Scientist: A phenylalanine on a helix is the lone aromatic residue in a site made mostly of strands. The site belongs to a Vibrio Flp pilus assembly protein with an RcpC/CpaB domain.

The target sequence is: MKLNLKWLAVASLLAGPAHAAYEIQTTKGFEQTSHIYTGDTIREVGSINSFQTSGEIIVSVESAHASEVFDTVKQLDVQLVLSIDRSSDTKMVVINAGDKDLLDVQQTLQSLPGVTQVSLSAKQQDRAQ

The starting nanobody, numbered sequentially like the target, is: QVQLQESGGGLVQAGGSLRLSCAASGSKGSAYLLGWYRQAPGKEREFVAGIINSGLLIYADSVKGRFTISRDNDTVYLQMNSLKPEDTAVYYCAAFDALTPTDSDNDNYWGQGTQVTVSS

Folding the sequences together gives this model.
Amino acid sequence: MKLNLKWLAVASLLAGPAHAAYEIQTTKGFEQTSHIYTGDTIREVGSINSFQTSGEIIVSVESAHASEVFDTVKQLDVQLVLSIDRSSDTKMVVINAGDKDLLDVQQTLQSLPGVTQVSLSAKQQDRAQ
Amino acid sequence: QVQLQESGGGLVQAGGSLRLSCAASGSKGSAYLLGWYRQAPGKEREFVAGIINSGLLIYADSVKGRFTISRDNDTVYLQMNSLKPEDTAVYYCAAFDALTPTDSDNDNYWGQGTQVTVSS
């Protein structure tokens, strides 16, 4: 099974990599990226809407697996901001990634069992006045 | 100790709008989240929207793009647009006073709830 990004970079550039979820704003417009940091302006591939990242990441996880998220947050040395019940069997965990690569943090958390969503937050549109 | 009072619920046709208000009184400097939960008949209470200490606004996926949470001093508002019958629920204002959120247990304060009914 050839699902590696290296496979796609050689033979399947026209098909695109399976995990290119975002583009980053550069002086040349929006380009694919493997790294995102707090303050970068990004958009999802296929979207016309862009936003500047705040460094906050929102994790949705099954309650039975929340401890793995907490442990991983500690191992990644990112700030745990808040954990609340979304429902009786799901939790929402908010972290601040600080100076860490947001894509690396997102992908690491998304790989954990019971994690259903990991969202990057916008600086300008997701703020209370 | 925090006290929360909701208002603004009612009956509305699908596609309509309502604006909920929650007046918060008491100790507000330690709250980690101010926001809204809802409970539909026969279902467990679920998160709708919140404002955390940093000012970050958080929405449940089912309401993102349709609901807007905002804050003016001690009052939290929930503007609900493009309402659907599945939004029918009792809406509760909530304040979470958690100083060290390393596990699942938070001190919670709840209002009495306000009924929102969306007819098709």

Where does it sit?

Colleague: All structures and binding changes here are computed, not measured. The binder's Leu33 in CDR1, Ile52 in CDR2 and Phe96 in CDR3 cover the target's Leu82 and Ile84, while its Leu56 and Ile58 meet the target's own Ile58. Framework residues Tyr37, Phe47 and Glu44 hydrogen-bond to the target's Asp85, Arg86 and Ser88, respectively.

Scientist: Each round mutates the baseline, the best binder so far. With L57F and F96I as the only differences, would binding stay the same?

Colleague: No, it is predicted to decrease. Position 57 in CDR2 makes no lasting contact either way. The smaller Ile96 loses the phenylalanine's contact with target Ile84, which may contribute, and the pose shifts.

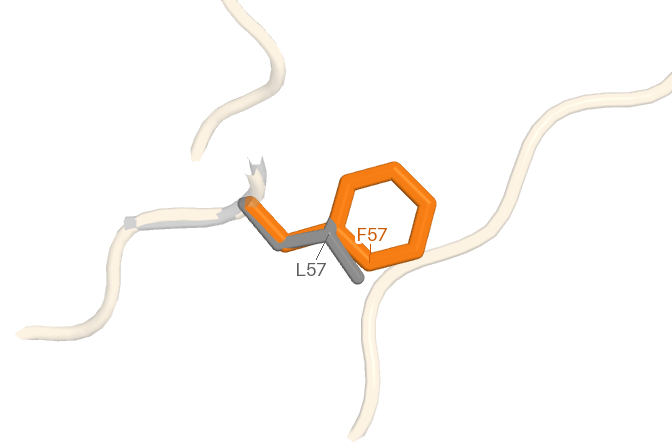
L57F, with the old binder overlaid on the new pose and no target residue near enough to draw; close-ups show old side chains gray, new ones orange and target residues blue. Each close-up shows one of several predicted models, with close polar atoms joined by dashes; the text counts only contacts that most of the models share.

Scientist: Does D103E with N106Y, both in CDR3, retain, exceed or fall short of the baseline's binding?

Colleague: It retains it, by prediction. The longer Glu103 reaches target Phe70. Where Asn106 grazed target Ser83, tyrosine lies against it and Leu82 and adds a backbone hydrogen bond. These extra contacts bring no evident gain.

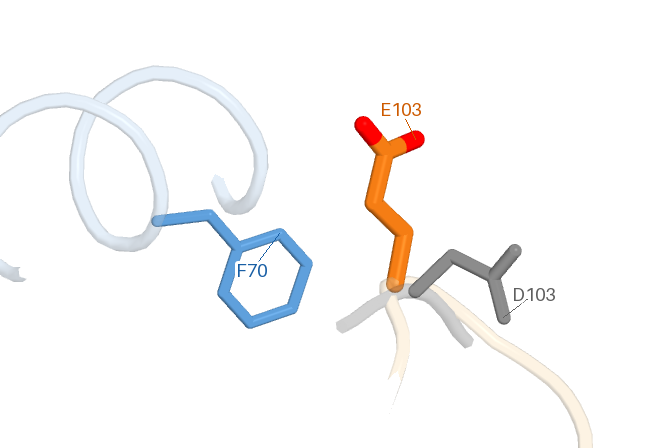
D103E beside target Phe70.

Scientist: Is the G55L and L57P variant a weaker or stronger partner?

Colleague: Much weaker, the prediction says. Gly55 brushed target Asp126, but neither new residue holds a contact. The binder shifts, losing framework hydrogen bonds to target Asp85, Arg86 and Ser88. Replacing a flexible glycine while adding a rigid proline may distort CDR2.

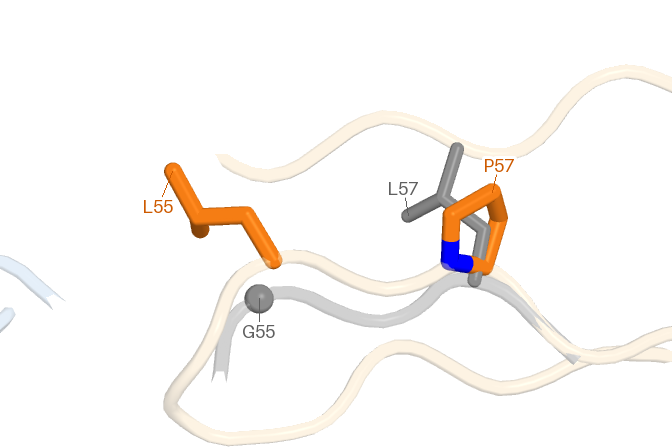
G55L and L57P, with the old binder overlaid on the new pose and no target residue near enough to draw.

Scientist: Which way does binding move with I58W and S104T?

Colleague: Sharply downward in the model. The binder's Ile58 rested on target Ile58 and Met92; tryptophan adds Leu82 and Val94, and Thr104 newly meets Phe70. But the pose shifts and the binder's Ile52 leaves target Leu82, so the large ring may crowd this hydrophobic patch.

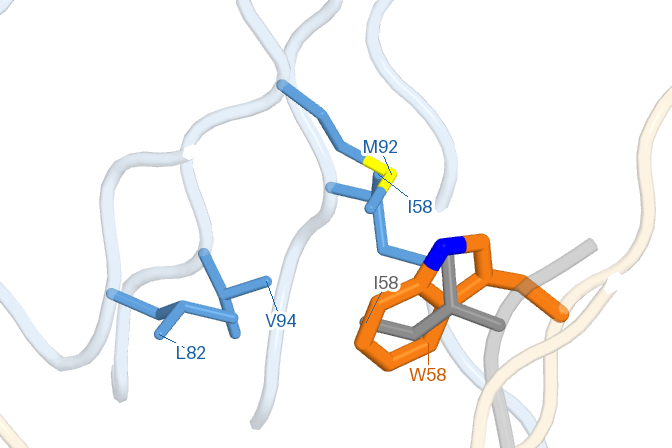
I58W among target Ile58, Leu82, Met92 and Val94.

Scientist: Is binding worse or better with G55V, L57R and S104G?

Colleague: Far worse, as computed. Of the old residues only Gly55 touched the target, and lightly. The variant has no reliable placement, so contacts cannot explain the loss, though branched valine may suit the loop poorly.

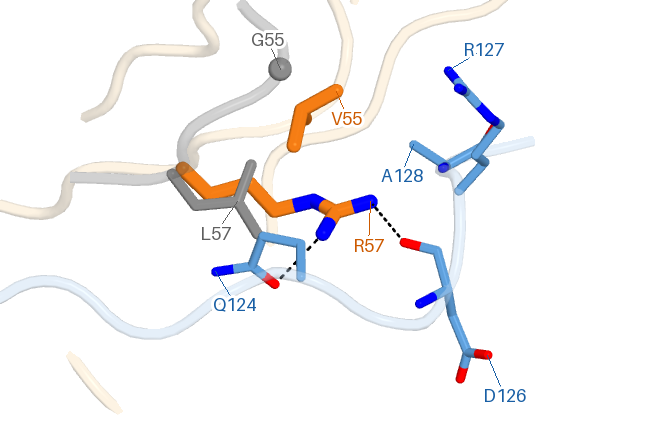
L57R and G55V near target Gln124, Asp126, Arg127 and Ala128.

Scientist: What happens to affinity with L57K and D103W?

Colleague: Predicted affinity holds steady. Neither old residue had a stable contact. Lys57 just skims target Gln124 and Trp103 finds no partner, which probably explains why such different chemistry is tolerated.

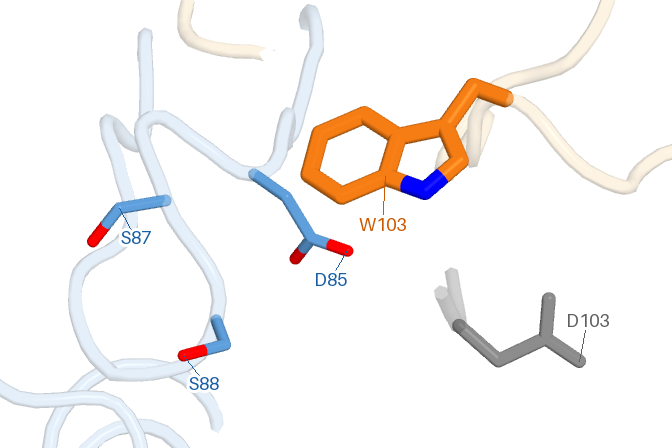
D103W near target Asp85, Ser87 and Ser88, with the old binder overlaid on the new pose.

Scientist: Would I52A and L56D leave binding as it is?

Colleague: No, it is expected to decrease. Ala52 no longer reaches target Leu82. Asp56 trades leucine's packing against target Glu56 and Ile58 for a hydrogen bond to Ser121, and the pose shifts. A carboxylate is plausibly a poor match for an acidic and a nonpolar neighbour.

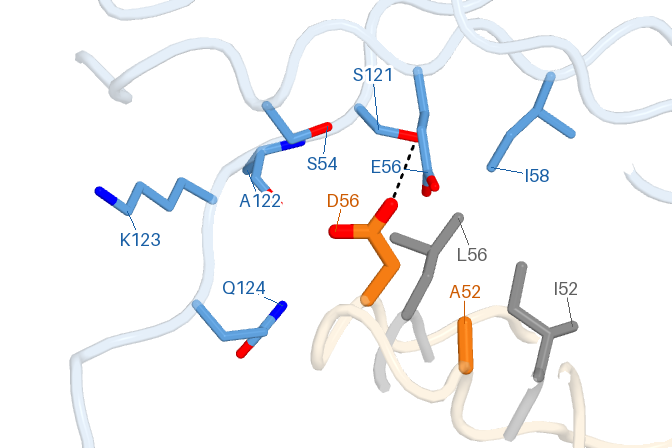
L56D and I52A, with target residues including Glu56, Ile58 and Ser121.

Scientist: Do G55R, L57Y and F96N together match the baseline, exceed it or fall short?

Colleague: They fall short in the prediction. Position 55 swaps a slight contact with target Asp126 for one with Gln124, and Tyr57 stays unengaged. Polar Asn96 gives up target Ile84, and the shifted binder loses three framework hydrogen bonds. No single mutation can be blamed.

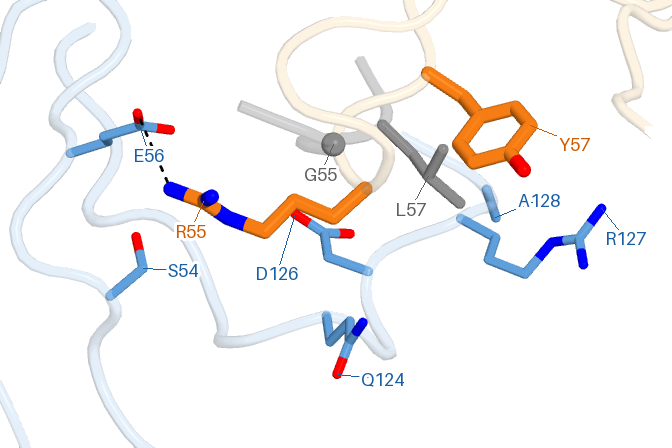
G55R and L57Y, with target residues including Glu56, Gln124 and Asp126.

Scientist: Do L57P, F96I and T102D make a weaker or stronger partner?

Colleague: Apparently neither, going by the model. Positions 57 and 102 remain out of contact, and Ile96 leaves target Ile84, merely grazing Leu82. Those framework bonds go again, but in the new pose the binder's Tyr32 engages target Glu56 and Val81, perhaps compensating. So neither L57P nor F96I always brings a predicted loss.

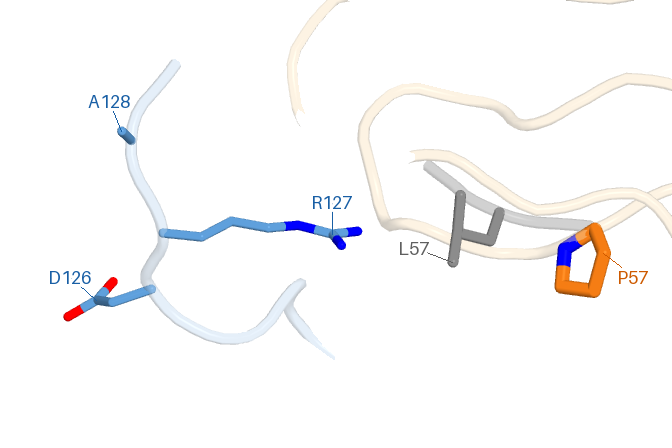
L57P near target Asp126, Arg127 and Ala128.

Scientist: In which direction do I52T and S104G take binding?

Colleague: Upward: predicted binding improves, and this becomes the baseline. Thr52 drops isoleucine's contact with target Leu82, while the previously unengaged position 104 brushes Ser83. The pose shifts, with the binder's Tyr32 hydrogen-bonding to target Glu56 and its Asp105 to Ser83. Smaller residues may let the loops resettle, though their separate effects are unknown.

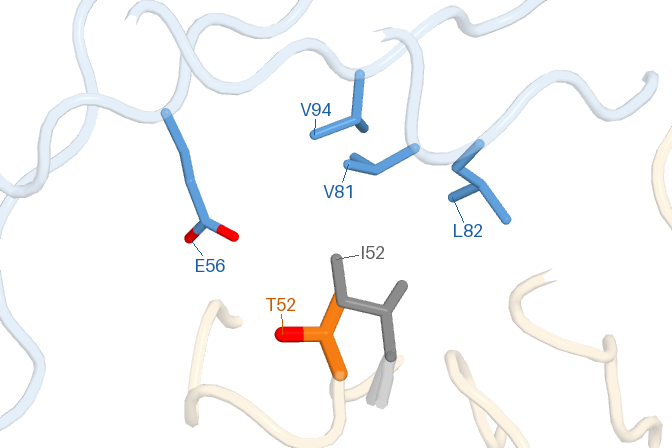
I52T near target Glu56, Val81, Leu82 and Val94.

Scientist: From there, is binding worse or better with L33T, T52L and D103T?

Colleague: Much worse, as modelled. Thr33 loses leucine's contact with target Leu82, Leu52 gains only glancing contacts, and position 103 trades a light touch on target Lys74 for one on Phe70. The binder shifts, and its Tyr32 loses Glu56, Val81 and Leu82. Uncovering the hydrophobic strand is a plausible cost.

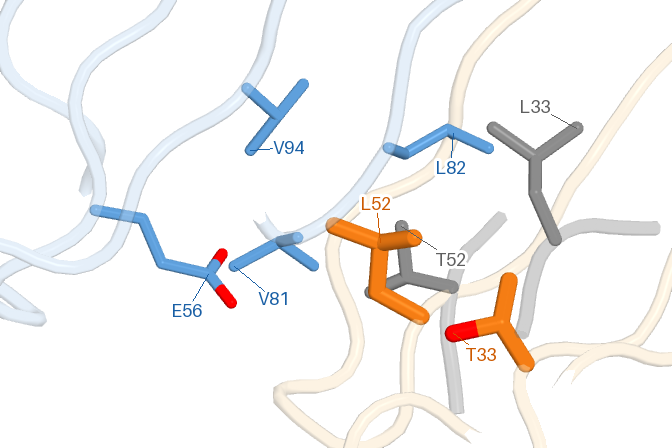
T52L and L33T near target Glu56, Val81, Leu82 and Val94.

Scientist: What do F96I and A98L do to affinity?

Colleague: Predicted affinity falls steeply. Ile96 keeps the contact with target Ile84 this time, and Leu98 reaches Leu82, which alanine did not. Yet the pose moves and the binder's Tyr32 loses Leu82 and its bond to Glu56. The added leucine may compete for that space.

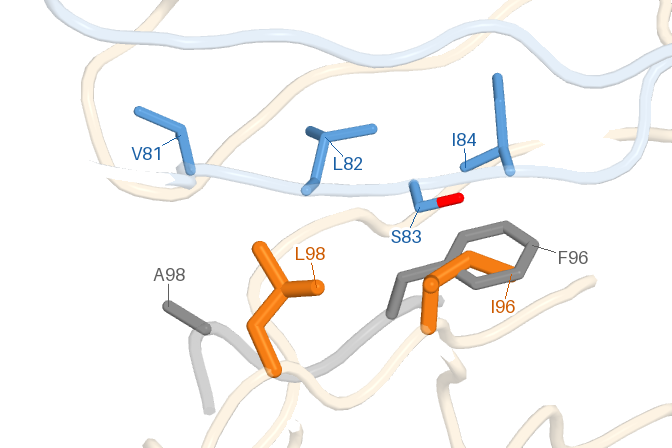
F96I and A98L along target Val81, Leu82, Ser83 and Ile84.

Scientist: Would binding be the same with T52L and I58L?

Colleague: No, a large decrease is predicted. Leu52 gains target Leu82, but Leu58 loses target Ile58 and keeps only a faint contact with Met92. The binder's Asp105 also loses its bond to target Ser83 and its salt bridge with Lys91. The two leucines may fit poorly together.

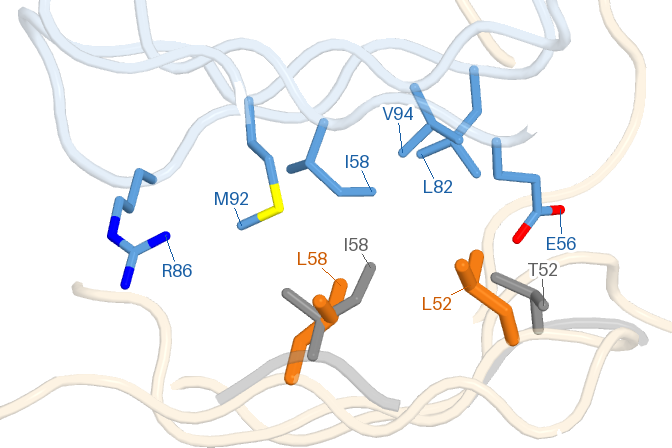
I58L and T52L, with target residues including Ile58, Leu82 and Met92.

Scientist: Does I58W with P101I retain the baseline's binding, exceed it or fall short?

Colleague: It falls far short, by prediction. Position 101 makes no stable contact before or after. Tryptophan again adds target Leu82 and Val94, while the binder's Asp105 and Asn106 lose hydrogen bonds to Ser83. Two large losses with Trp58 suggest it is too bulky, although it never appears alone.

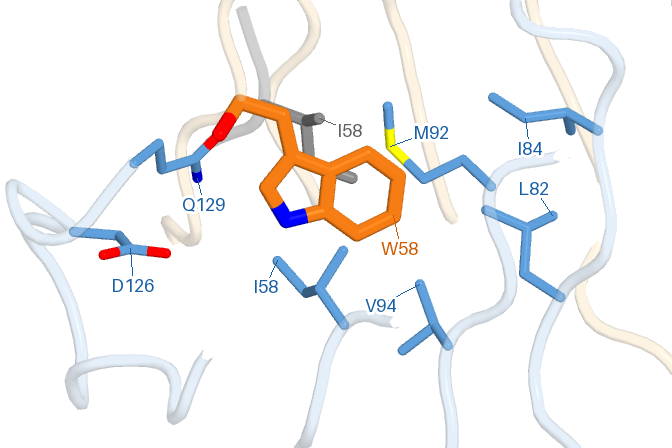
I58W, with target residues including Ile58, Leu82, Met92 and Val94.

Scientist: Is the L33Y and L56P variant weaker or stronger?

Colleague: Far weaker, the model suggests, with no dependable pose to inspect. Leu33 covered target Leu82, and Leu56 met target Glu56 and Ile58. A bulky tyrosine or a backbone-restricting proline could each disturb that fit.

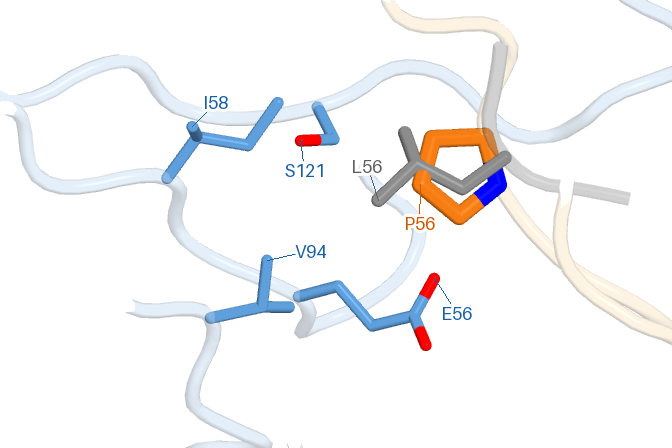
L56P near target Glu56, Ile58, Val94 and Ser121, with the variant overlaid on the earlier pose.

Scientist: Which way does binding go with G55R and D105N?

Colleague: The prediction shows no real change. Arg55 lies against target Gln124, which glycine only brushed. Neutral Asn105 gives up the Ser83 bond and Lys91 salt bridge, but escapes the like charge of target Asp85, hydrogen-bonds to Asp85 and Lys91, and touches Ile84. These exchanges may cancel.

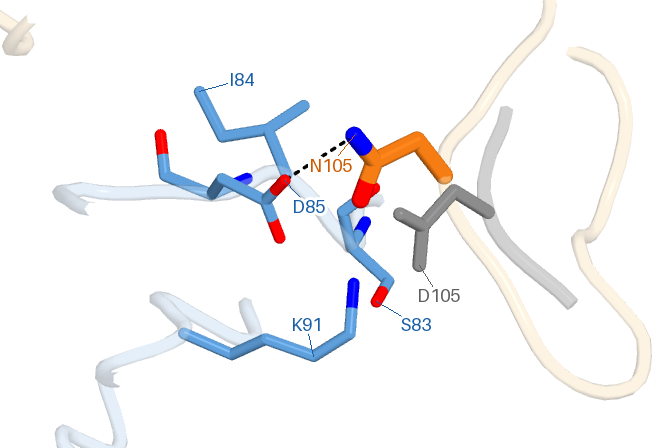
D105N among target Ser83, Ile84, Asp85 and Lys91.

Scientist: Is binding worse or better with I58L, T100D and D103T?

Colleague: Better, as predicted, and all three carry forward. Leu58 keeps target Ile58 and Met92 and adds Val94. Asp100 newly grazes target Leu80, and position 103 moves from brushing Lys74 to brushing Phe70. The binder's Leu33 and Leu99 gain target Ile84 and Leu82, respectively, although Tyr32 and Asp105 lose hydrogen bonds. Broader hydrophobic packing may explain the gain, but I58L and D103T both appeared in losing variants, so context seems to matter.

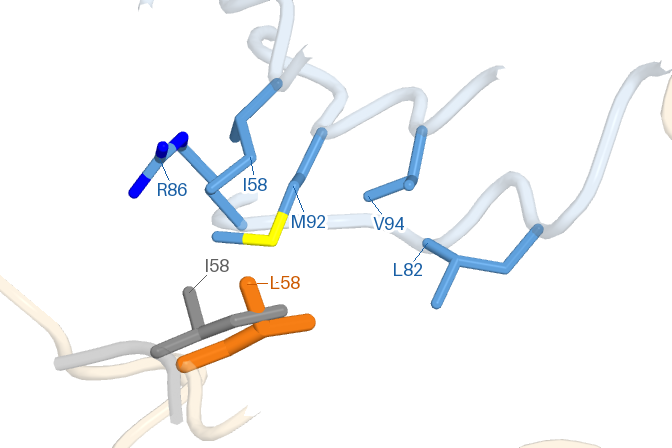
I58L among target Ile58, Leu82, Arg86, Met92 and Val94.

Scientist: Which design is best overall?

Colleague: That one, carrying I52T, I58L, T100D, D103T and S104G. Its interface is modelled with confidence, and it is predicted to bind far better than the start.

Its sequence is: QVQLQESGGGLVQAGGSLRLSCAASGSKGSAYLLGWYRQAPGKEREFVAGITNSGLLLYADSVKGRFTISRDNDTVYLQMNSLKPEDTAVYYCAAFDALDPTTGDNDNYWGQGTQVTVSS

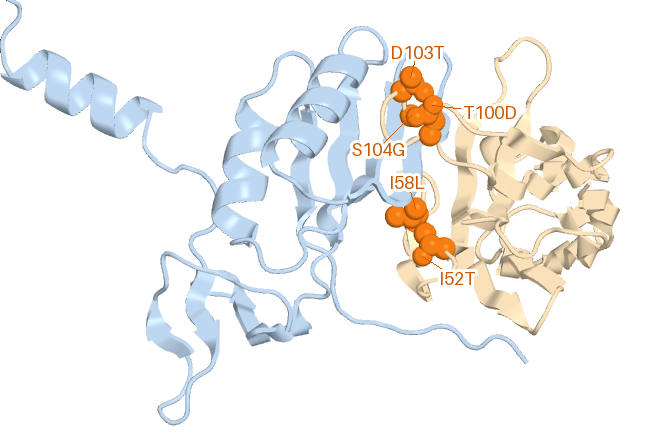
The final complex, with the target pale blue, the binder pale orange and side chains changed from the start as orange spheres.

Scientist: So what does this target want from a binder?

Colleague: The predictions favor well-fitted hydrophobic cover for its strands. The binder's Tyr32 and Leu99 cover target Leu82, while Leu33, Phe47 and Phe96 cover Ile84. Medium-sized aliphatic residues at binder positions 56 and 58 suit the patch of target Ile58, Met92 and Val94.

Hydrogen bonds complete the fit: binder Tyr37, Phe47 and Asn106 to the target backbone at Asp85, Arg86 and Ser83, Glu44 to target Ser88, and Ser54 to target Glu56. Small residues at binder positions 52 and 104 are favored as a pair, while 57 and 103 accept varied chemistry.

The predictions discourage tryptophan at binder position 58, leucine at 52 or 98, leucine or valine at 55, and replacing Leu33 or Leu56. Every mutation came with others, so these are tendencies, and extra contacts are no guarantee of better predicted binding.